User: The target is a protein adenylyltransferase from Bacillota.

Target sequence: MNDKYVYPDSDVLQNKFDVKNQDKLERLERMLTGRRLIELFKDPLEGQFDLNHLQRIHSYIFQDIYEWAGELRTVNITKGNYFALHNVMVPYFEEHVTVPLHEEKFLEGVSGKSDLAQRMAIYFDHVNAAHPFREGNGRAQREFFRTLALRHGFQLDWSKASQEEMIESSKQALAKMDPTGLEEILYRCMYRV

Starting binder: MRELDDVKTPEELRRFLEEDLGLPEDYRNLIVFYYIRVVLKSGDKTRLREAIENALEEARAEQ

Predicted starting complex, target first:
């Protein structure tokens, strides 16, 4: 598949700074997105927990580095995992995230940390399987669920899980439709505020 | 010759995509992923057909 998001003969994503070295881009991206995540920690983006809400979060986090921040991908992603085909990703998100979450009234009937972690892990897996953006899905997804947890009086401290743990648990959920590892991470990261 | 409506398992789908349609491996894997997560539960192949048609168009354009 041709990837229109990268520079010619390269795996480096096109970016607002015209940086063509992967290590330099990664450092720049971390610095710029880290600032935006601190801002969101202080003032989360409110919304209806639909695809548009996730797009607004992605746009905010990545606005300084990518022209396509907040835009849905128009290519398939096959690196390391399989995700929804881009032409059916929107209905996938609607049917497995937006509609069921609204039917559960944003999990309002769920009480307690353990039950909330269990329910959120199911949706976390579906959002990851949708994988709506060319890159930055993890950071946008984590903020989306941190915002949902705040609605229940809980904060999510993502520093309590390593990147390796998150990747492995997400792969298990994708491959086996078993979000138990994600549930354990969510439980560990969640604390009442 | 198989029709999509006759496909009942991921293995049958993979054969259909390869043998009847000649789709490249990456497209086959993505379509089977969608089948497993969505179609096995719902039984509704409408969006599966859309995904397959789009994959055929994209594969031809990449040629």
């Amino acid at each position: 598949m041709n990837d229109k998001y990268v520079y010619p003969d390269s795996d480096v994503l096109q970016n607002k700074f015209d940086v063509k070295n992967q290590d330099k881009l990664e450092r720049l991206e971390r610095m710029l997105t880290g600032r935006r995540l601190i801002e969101l920690f202080k003032d989360p983006l409110e919304g209806q927990f639909d695809l548009n809400h996730l797009q607004r979060i992605h746009s905010y986090i990545f606005q300084d580095i990518y022209e396509w921040a907040g835009e849905l991908r128009t290519v398939n992603i096959t690196k390391g995992n399989y995700f929804a085909l881009h032409n059916v990703m929107v209905p996938y998100f609607e049917e497995h995230v937006t509609v069921p979450l609204h039917e559960e009234k944003f999990l309002e009937g769920v009480s307690g940390k353990s039950d909330l972690a269990q329910r959120m892990a199911i949706y976390f897996d579906h959002v990851n399987a949708a994988h709506p953006f060319r890159e930055g899905n993890g950071r946008a997804q984590r903020e989306f669920f941190r915002t949902l947890a705040l609605r229940h009086g809980f904060q999510l401290d993502w520093s309590k899980a390593s990147q390796e743990e998150m990747i492995e648990s997400s792969k298990q959920a994708l491959a086996k439709m078993d979000p138990t590892g994600l549930e354990e991470i969510l439980y560990r990261c969640m604390y009442r505020v | 010759m198989r029709e999509l409506d006759d496909v009942k398992t991921p293995e049958e789908l993979r054969r259909f995509l390869e043998e009847d349609l000649g789709l490249p491996e990456d497209y086959r894997n993505l379509i089977v992923f969608y089948y497993i997560r969505v179609v096995l539960k719902s039984g509704d192949k409408t969006r599966l057909r859309e995904a397959i048609e789009n994959a055929l168009e994209e594969a031809r354009a990449e040629q």

Expert: All structures and outcomes here are computed, with designs ranked by their predicted interfaces rather than by any measurement.

User: What does p.Arg47Asn do to the binder?

Expert: It is strongly disfavored by the calculation. Arg47, in the binder's third helix, lies against target Pro91 and forms a salt bridge with Glu95. Asparagine is short and neutral, so it probably replaces neither interaction, and the model cannot place the variant reliably.

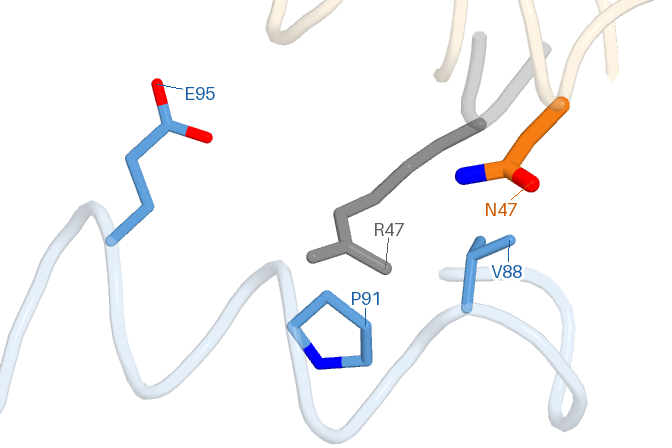
Binder edit p.Arg47Asn near target Val88, Pro91 and Glu95, with the old side chain gray, the new one orange and target residues blue. Each close-up shows one of several predicted models, with close polar atoms joined by dashes; the text counts only contacts that most of the models share.

User: What about p.Ile31Leu + p.Arg37Glu?

Expert: The pair ranks far worse, with no dependable binding arrangement. Both sit in the second helix, where Ile31 only grazes target Leu85. Arg37 pairs with target Asp125, hydrogen-bonds to Tyr92 and the Leu174 backbone, and rests against Ala129 and Met177. Putting a negative charge beside Asp125 is the likelier problem, though this step does not separate the edits.

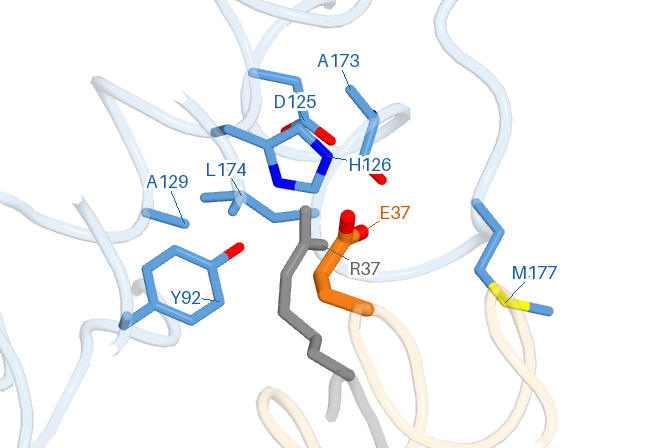
Edit p.Arg37Glu with target Tyr92, Asp125, Ala129, Leu174 and Met177.

User: And p.Glu58Tyr?

Expert: It comes out far behind in the prediction. Glu58, in the third helix, hydrogen-bonds to His86 in a target loop. A bulky, neutral ring may be unable to keep that bond, but the variant's placement is too uncertain to tell.

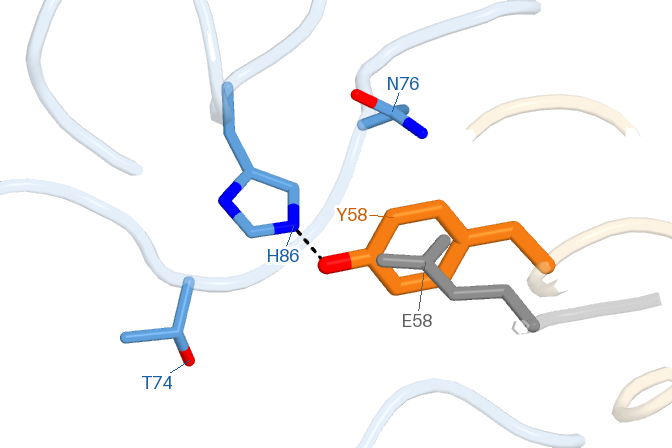
Edit p.Glu58Tyr with target Thr74, Asn76 and His86.

User: How does p.Leu30Tyr + p.Arg37Asn fare?

Expert: It is much less likely to bind, by the model, which settles on no clear complex. Leu30, in the second helix, nestles among target loop residues Asn76, Thr78, Tyr82 and Leu85, where tyrosine may be too large. Asn37 lacks the reach and charge that arginine offers target Asp125. Either edit could be responsible.

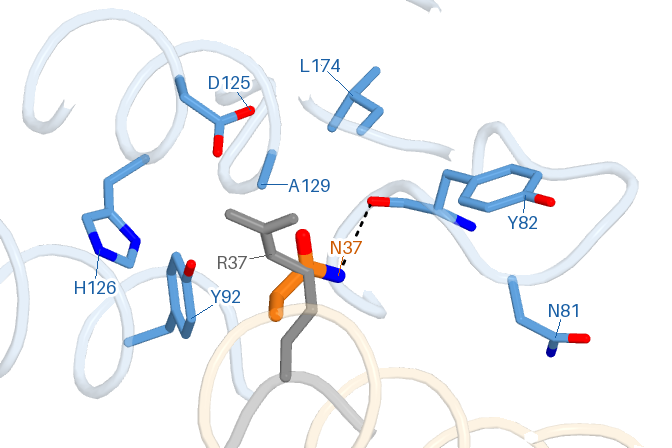
Edit p.Arg37Asn with target Tyr92, Asp125, Ala129 and Leu174.

User: Next is p.Tyr27Ala + p.Glu62Gln.

Expert: This is far inferior by the score. Tyr27 in the second helix and Glu62 near the binder's end both touch target Met1. The edits remove a ring and a charge, and no trustworthy arrangement emerges. Such peripheral contacts do not readily explain so large a drop.

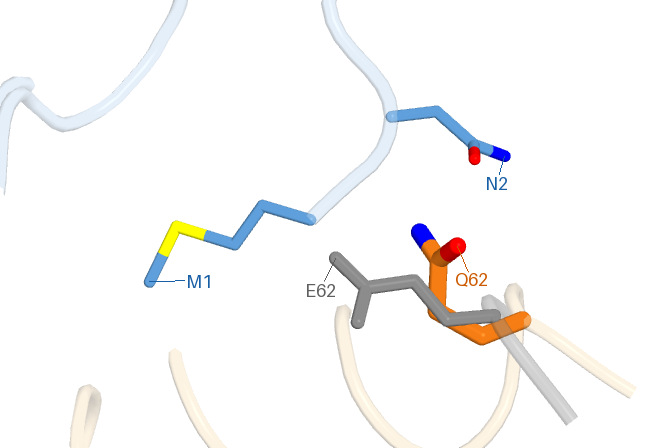
Edit p.Glu62Gln near target Met1 and Asn2, with the variant overlaid on the earlier design's pose.

User: What happens with p.Ile36Lys?

Expert: It ranks better and becomes the running best. Position 36, in the second helix, only brushes target Met177, whether it holds isoleucine or lysine, so the contacts do not explain the gain. A flexible, charged side chain may simply suit the rim of the interface better than a hydrophobic one.

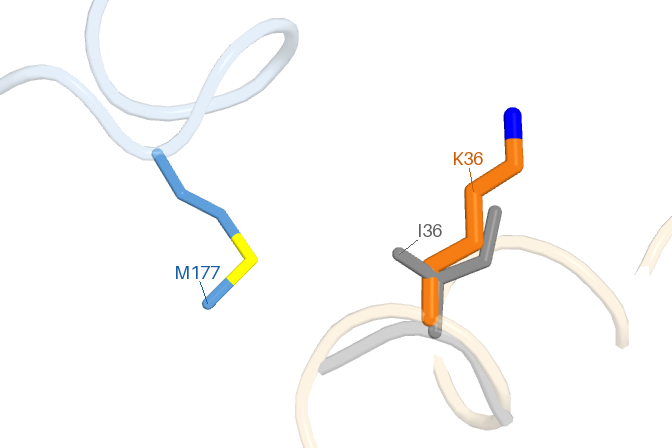
Edit p.Ile36Lys beside target Met177.

User: With Lys36 kept, what about p.Arg47Tyr + p.Ala51Arg?

Expert: The calculation strongly disfavors it and gives no reliable placement. Tyrosine cannot form Arg47's salt bridge with target Glu95. One helical turn along, Ala51 sits against target Val88, where a long arginine could cause crowding. The individual costs are unknown.

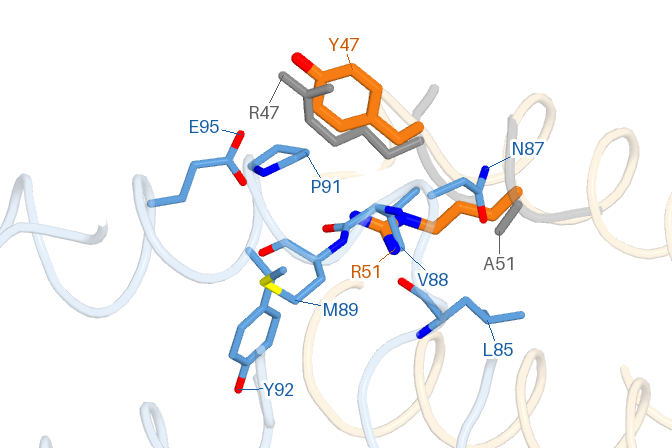
Edits p.Arg47Tyr + p.Ala51Arg near target Val88, Pro91 and Glu95, with the variant overlaid on the earlier design's pose.

User: And p.Ile31Gln + p.Glu62Asn?

Expert: That ranks far worse, and its position on the target is uncertain. In the running best, Ile31 rests on target Leu85, while Glu62 has no lasting contact. A polar amide against that leucine is a plausible cause, although the edit at 62 cannot be excluded.

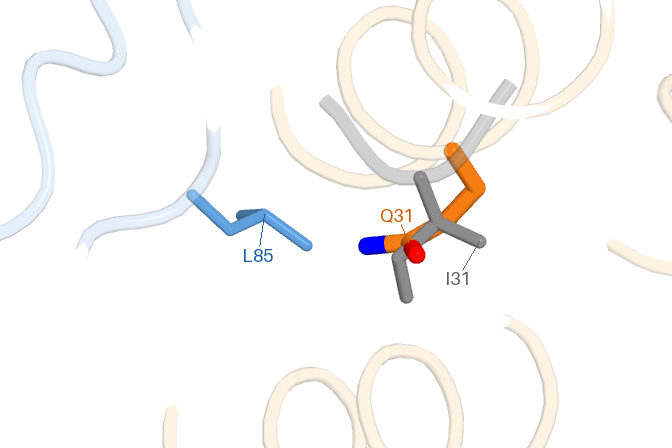
Edit p.Ile31Gln beside target Leu85.

User: What does p.Phe33Leu do?

Expert: It comes out behind in the prediction. Like Phe33, the leucine reaches from the second helix to target Tyr82, Phe83 and Leu174. Binder Asp26 even gains packing and a hydrogen bond with target Tyr82, and binder Tyr27 meets target Met1. The contacts alone do not explain the decline, but a broad ring probably fills this partly aromatic patch better.

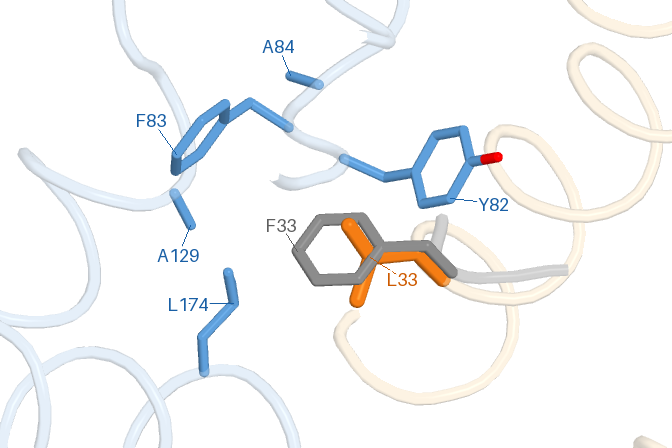
Edit p.Phe33Leu with target Tyr82, Phe83 and Leu174.

User: How about p.Tyr27Asn + p.Leu30His?

Expert: It is far inferior by the score. His30 keeps leucine's target neighbors Asn76, Tyr82 and Leu85, and hydrogen-bonds to Thr78. However, position 27 loses its faint touch on target Asn76, and binder Ile31 comes away from target Leu85. A polar ring may fit the loop poorly despite its new bond, though Asn27 may share the blame.

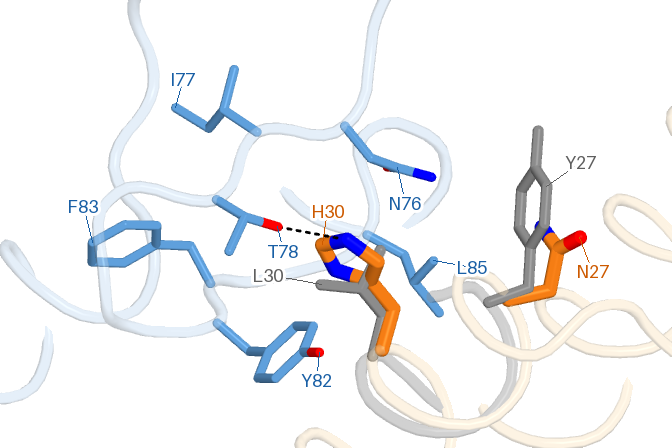
Edits p.Tyr27Asn + p.Leu30His with target Asn76, Thr78, Tyr82 and Leu85.

User: And p.Arg47Phe?

Expert: The variant is much less likely to bind, by the model, and has no convincing placement. Phenylalanine could in principle cover target Pro91, but it offers Glu95 no charge. This suggests that hydrophobic bulk cannot replace the salt bridge.

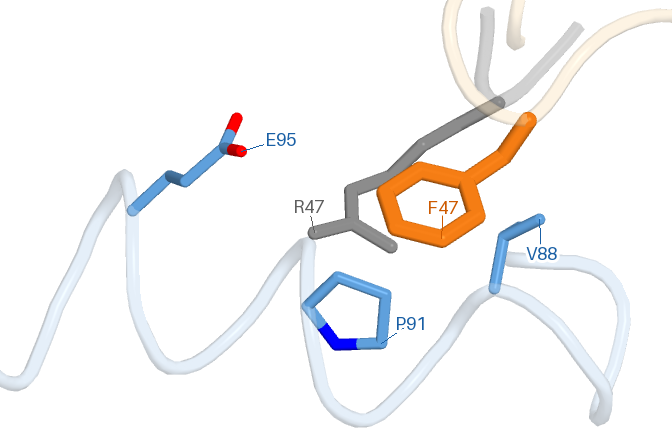
Edit p.Arg47Phe with target Val88, Pro91 and Glu95.

User: What about p.Arg47Asn + p.Glu62Asp?

Expert: It ranks far worse. Asn47 touches target Val88 instead of Pro91 and Glu95. Asp62, unlike the glutamate, lies against target Met1 and hydrogen-bonds to the backbone of Met1 and Asn2. Binder Asn54 and Glu58 gain hydrogen bonds to target Asn76, and binder Tyr27 meets target Thr78.

Meanwhile, binder Asn29 loses its hydrogen bond to target Tyr82, Leu30 leaves that same ring, and Ile31 leaves target Leu85. The binder seems to shift without recouping its losses, consistent with the cost of p.Arg47Asn alone.

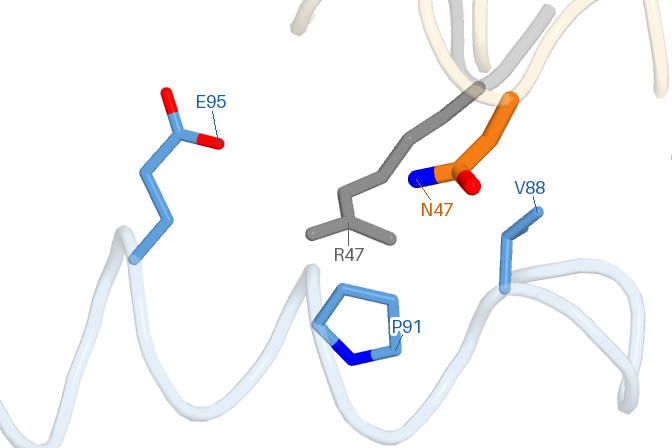
Edit p.Arg47Asn with target Val88, Pro91 and Glu95.

User: Next, p.Asn29Trp + p.Arg47Val.

Expert: This falls far behind in the prediction, with no well-defined complex. Asn29, in the second helix, lies against target Tyr82 and hydrogen-bonds to it, a fit that tryptophan could disrupt. Valine cannot form the salt bridge to target Glu95. Since other replacements of Arg47 are costly alone, this step says little about Trp29.

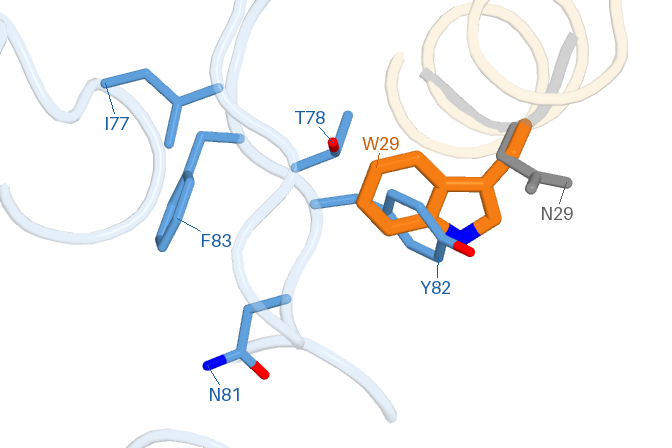
Edit p.Asn29Trp near target Thr78, Asn81 and Tyr82, with the variant overlaid on the earlier design's pose.

User: How does p.Ile31Leu + p.Glu57Lys do?

Expert: The calculation favors it, and both edits join Lys36 in the running best. Leu31 keeps the hydrophobic contact with target Leu85. Position 57, in the third helix, makes no consistent target contact with either charge. A subtler fit or altered surface charge could help, but neither edit can be credited alone. The result also supports p.Arg37Glu as the main liability in the earlier pair containing Leu31.

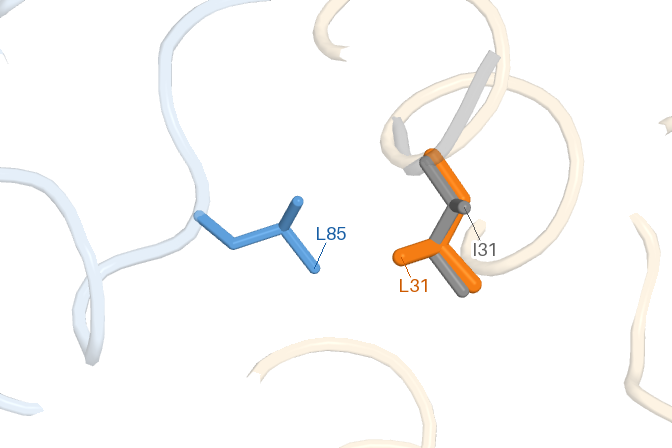
Edit p.Ile31Leu beside target Leu85.

User: What about p.Arg37Lys?

Expert: It ranks worse. Lysine retains the salt bridge to target Asp125 and the packing on Tyr92 and Met177. It gives up the contact with Ala129 and the hydrogen bonds that arginine makes in the running best to Tyr92 and the Ala173 backbone. Binder Asn29 also loses its bond to target Tyr82. Charge appears to be only part of the job, since arginine's branched tip can bond in several directions at once.

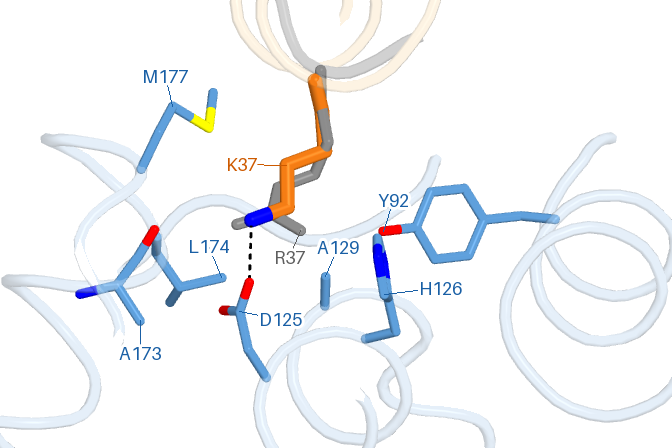
Edit p.Arg37Lys with target Tyr92, Asp125, Ala129, Ala173 and Met177.

User: And p.Asn54Gln + p.Ala55Ser?

Expert: The pair is superior by the score and is carried into the running best. In the third helix, Gln54 rests on target Asn87 as asparagine does. Ser55 lightly touches target Leu85, where alanine has no steady contact, and binder Tyr34 now packs against that leucine too. The binder may sit more snugly on the loop, though the edits' shares are unresolved.

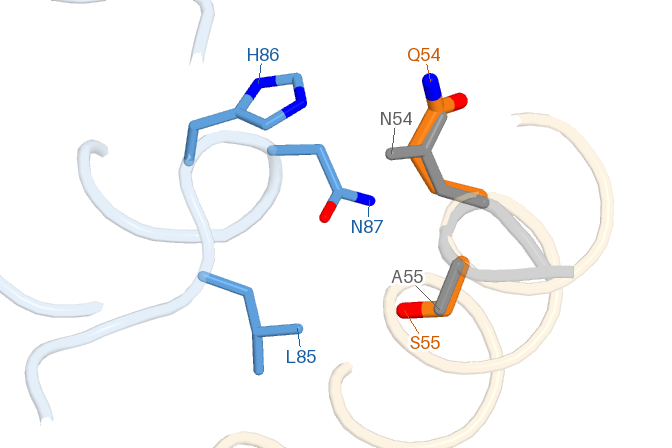
Edits p.Asn54Gln + p.Ala55Ser with target Leu85, His86 and Asn87.

User: What does p.Leu30Ala do?

Expert: It is strongly disfavored by the calculation. Alanine keeps target Leu85 but no longer reaches Asn76, Thr78 or Tyr82. Binder Tyr34 loses target Leu85, Arg37 loses target Ala129, and Glu50 loses a backbone hydrogen bond with target Asn87. New contacts from binder Phe33 to target Ala129 and binder Glu58 to target Asn76 do not compensate. Leucine's bulk probably fills the loop and steadies the surrounding interface.

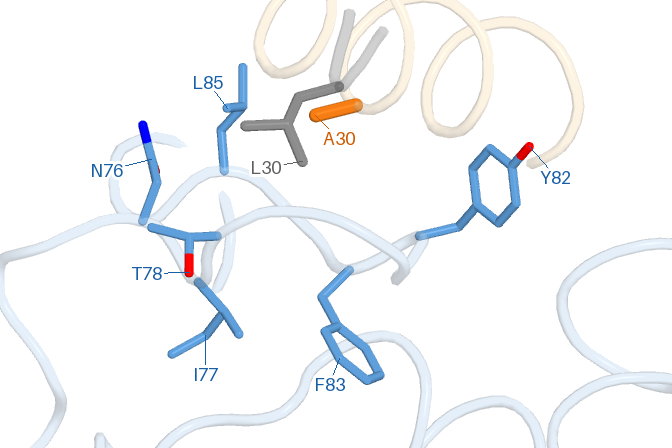
Edit p.Leu30Ala with target Asn76, Thr78, Tyr82 and Leu85.

User: Which design is best overall?

Expert: The one carrying p.Ile31Leu + p.Ile36Lys + p.Asn54Gln + p.Ala55Ser + p.Glu57Lys. It ranks far better than the starting binder, and its interface is predicted with confidence.

Final binder: MRELDDVKTPEELRRFLEEDLGLPEDYRNLLVFYYKRVVLKSGDKTRLREAIEQSLKEARAEQ

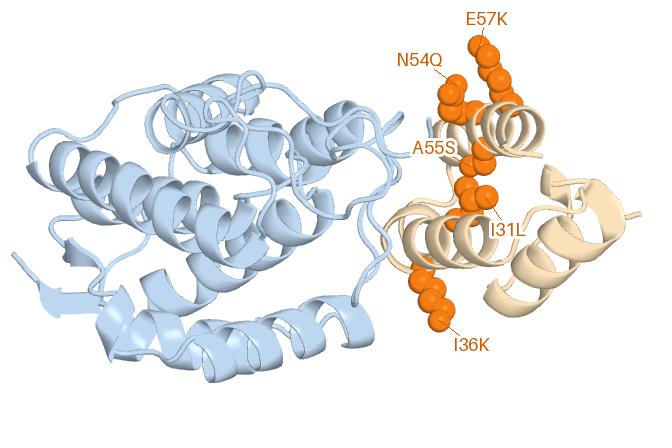
The whole final complex, with the target pale blue, the binder pale orange and side chains that differ from the start as orange spheres.

User: What does this target want from a binder?

Expert: The predictions favor arginine at binder positions 37 and 47, facing target Asp125 and Glu95, with Arg37 also supplying hydrogen bonds that lysine does not. They favor leucine at 30 within the target loop around Thr78 and Tyr82, phenylalanine at 33 against target Tyr82, Phe83 and Leu174, and an aliphatic side chain at 31 against target Leu85. Glutamate at 58 is preferred over tyrosine beside target His86.

The best design also keeps Asn29 bonded to target Tyr82, Tyr34 and Ala51 against target Leu85 and Val88, and Val38 against target Tyr92 and His96, though none of these is tested alone. The predicted gains come from conservative or peripheral edits: Lys36 by itself, Leu31 with Lys57, and Gln54 with Ser55. The predictions argue against replacing either arginine, shrinking Leu30 or Phe33, or trading central contacts for new ones at the edge.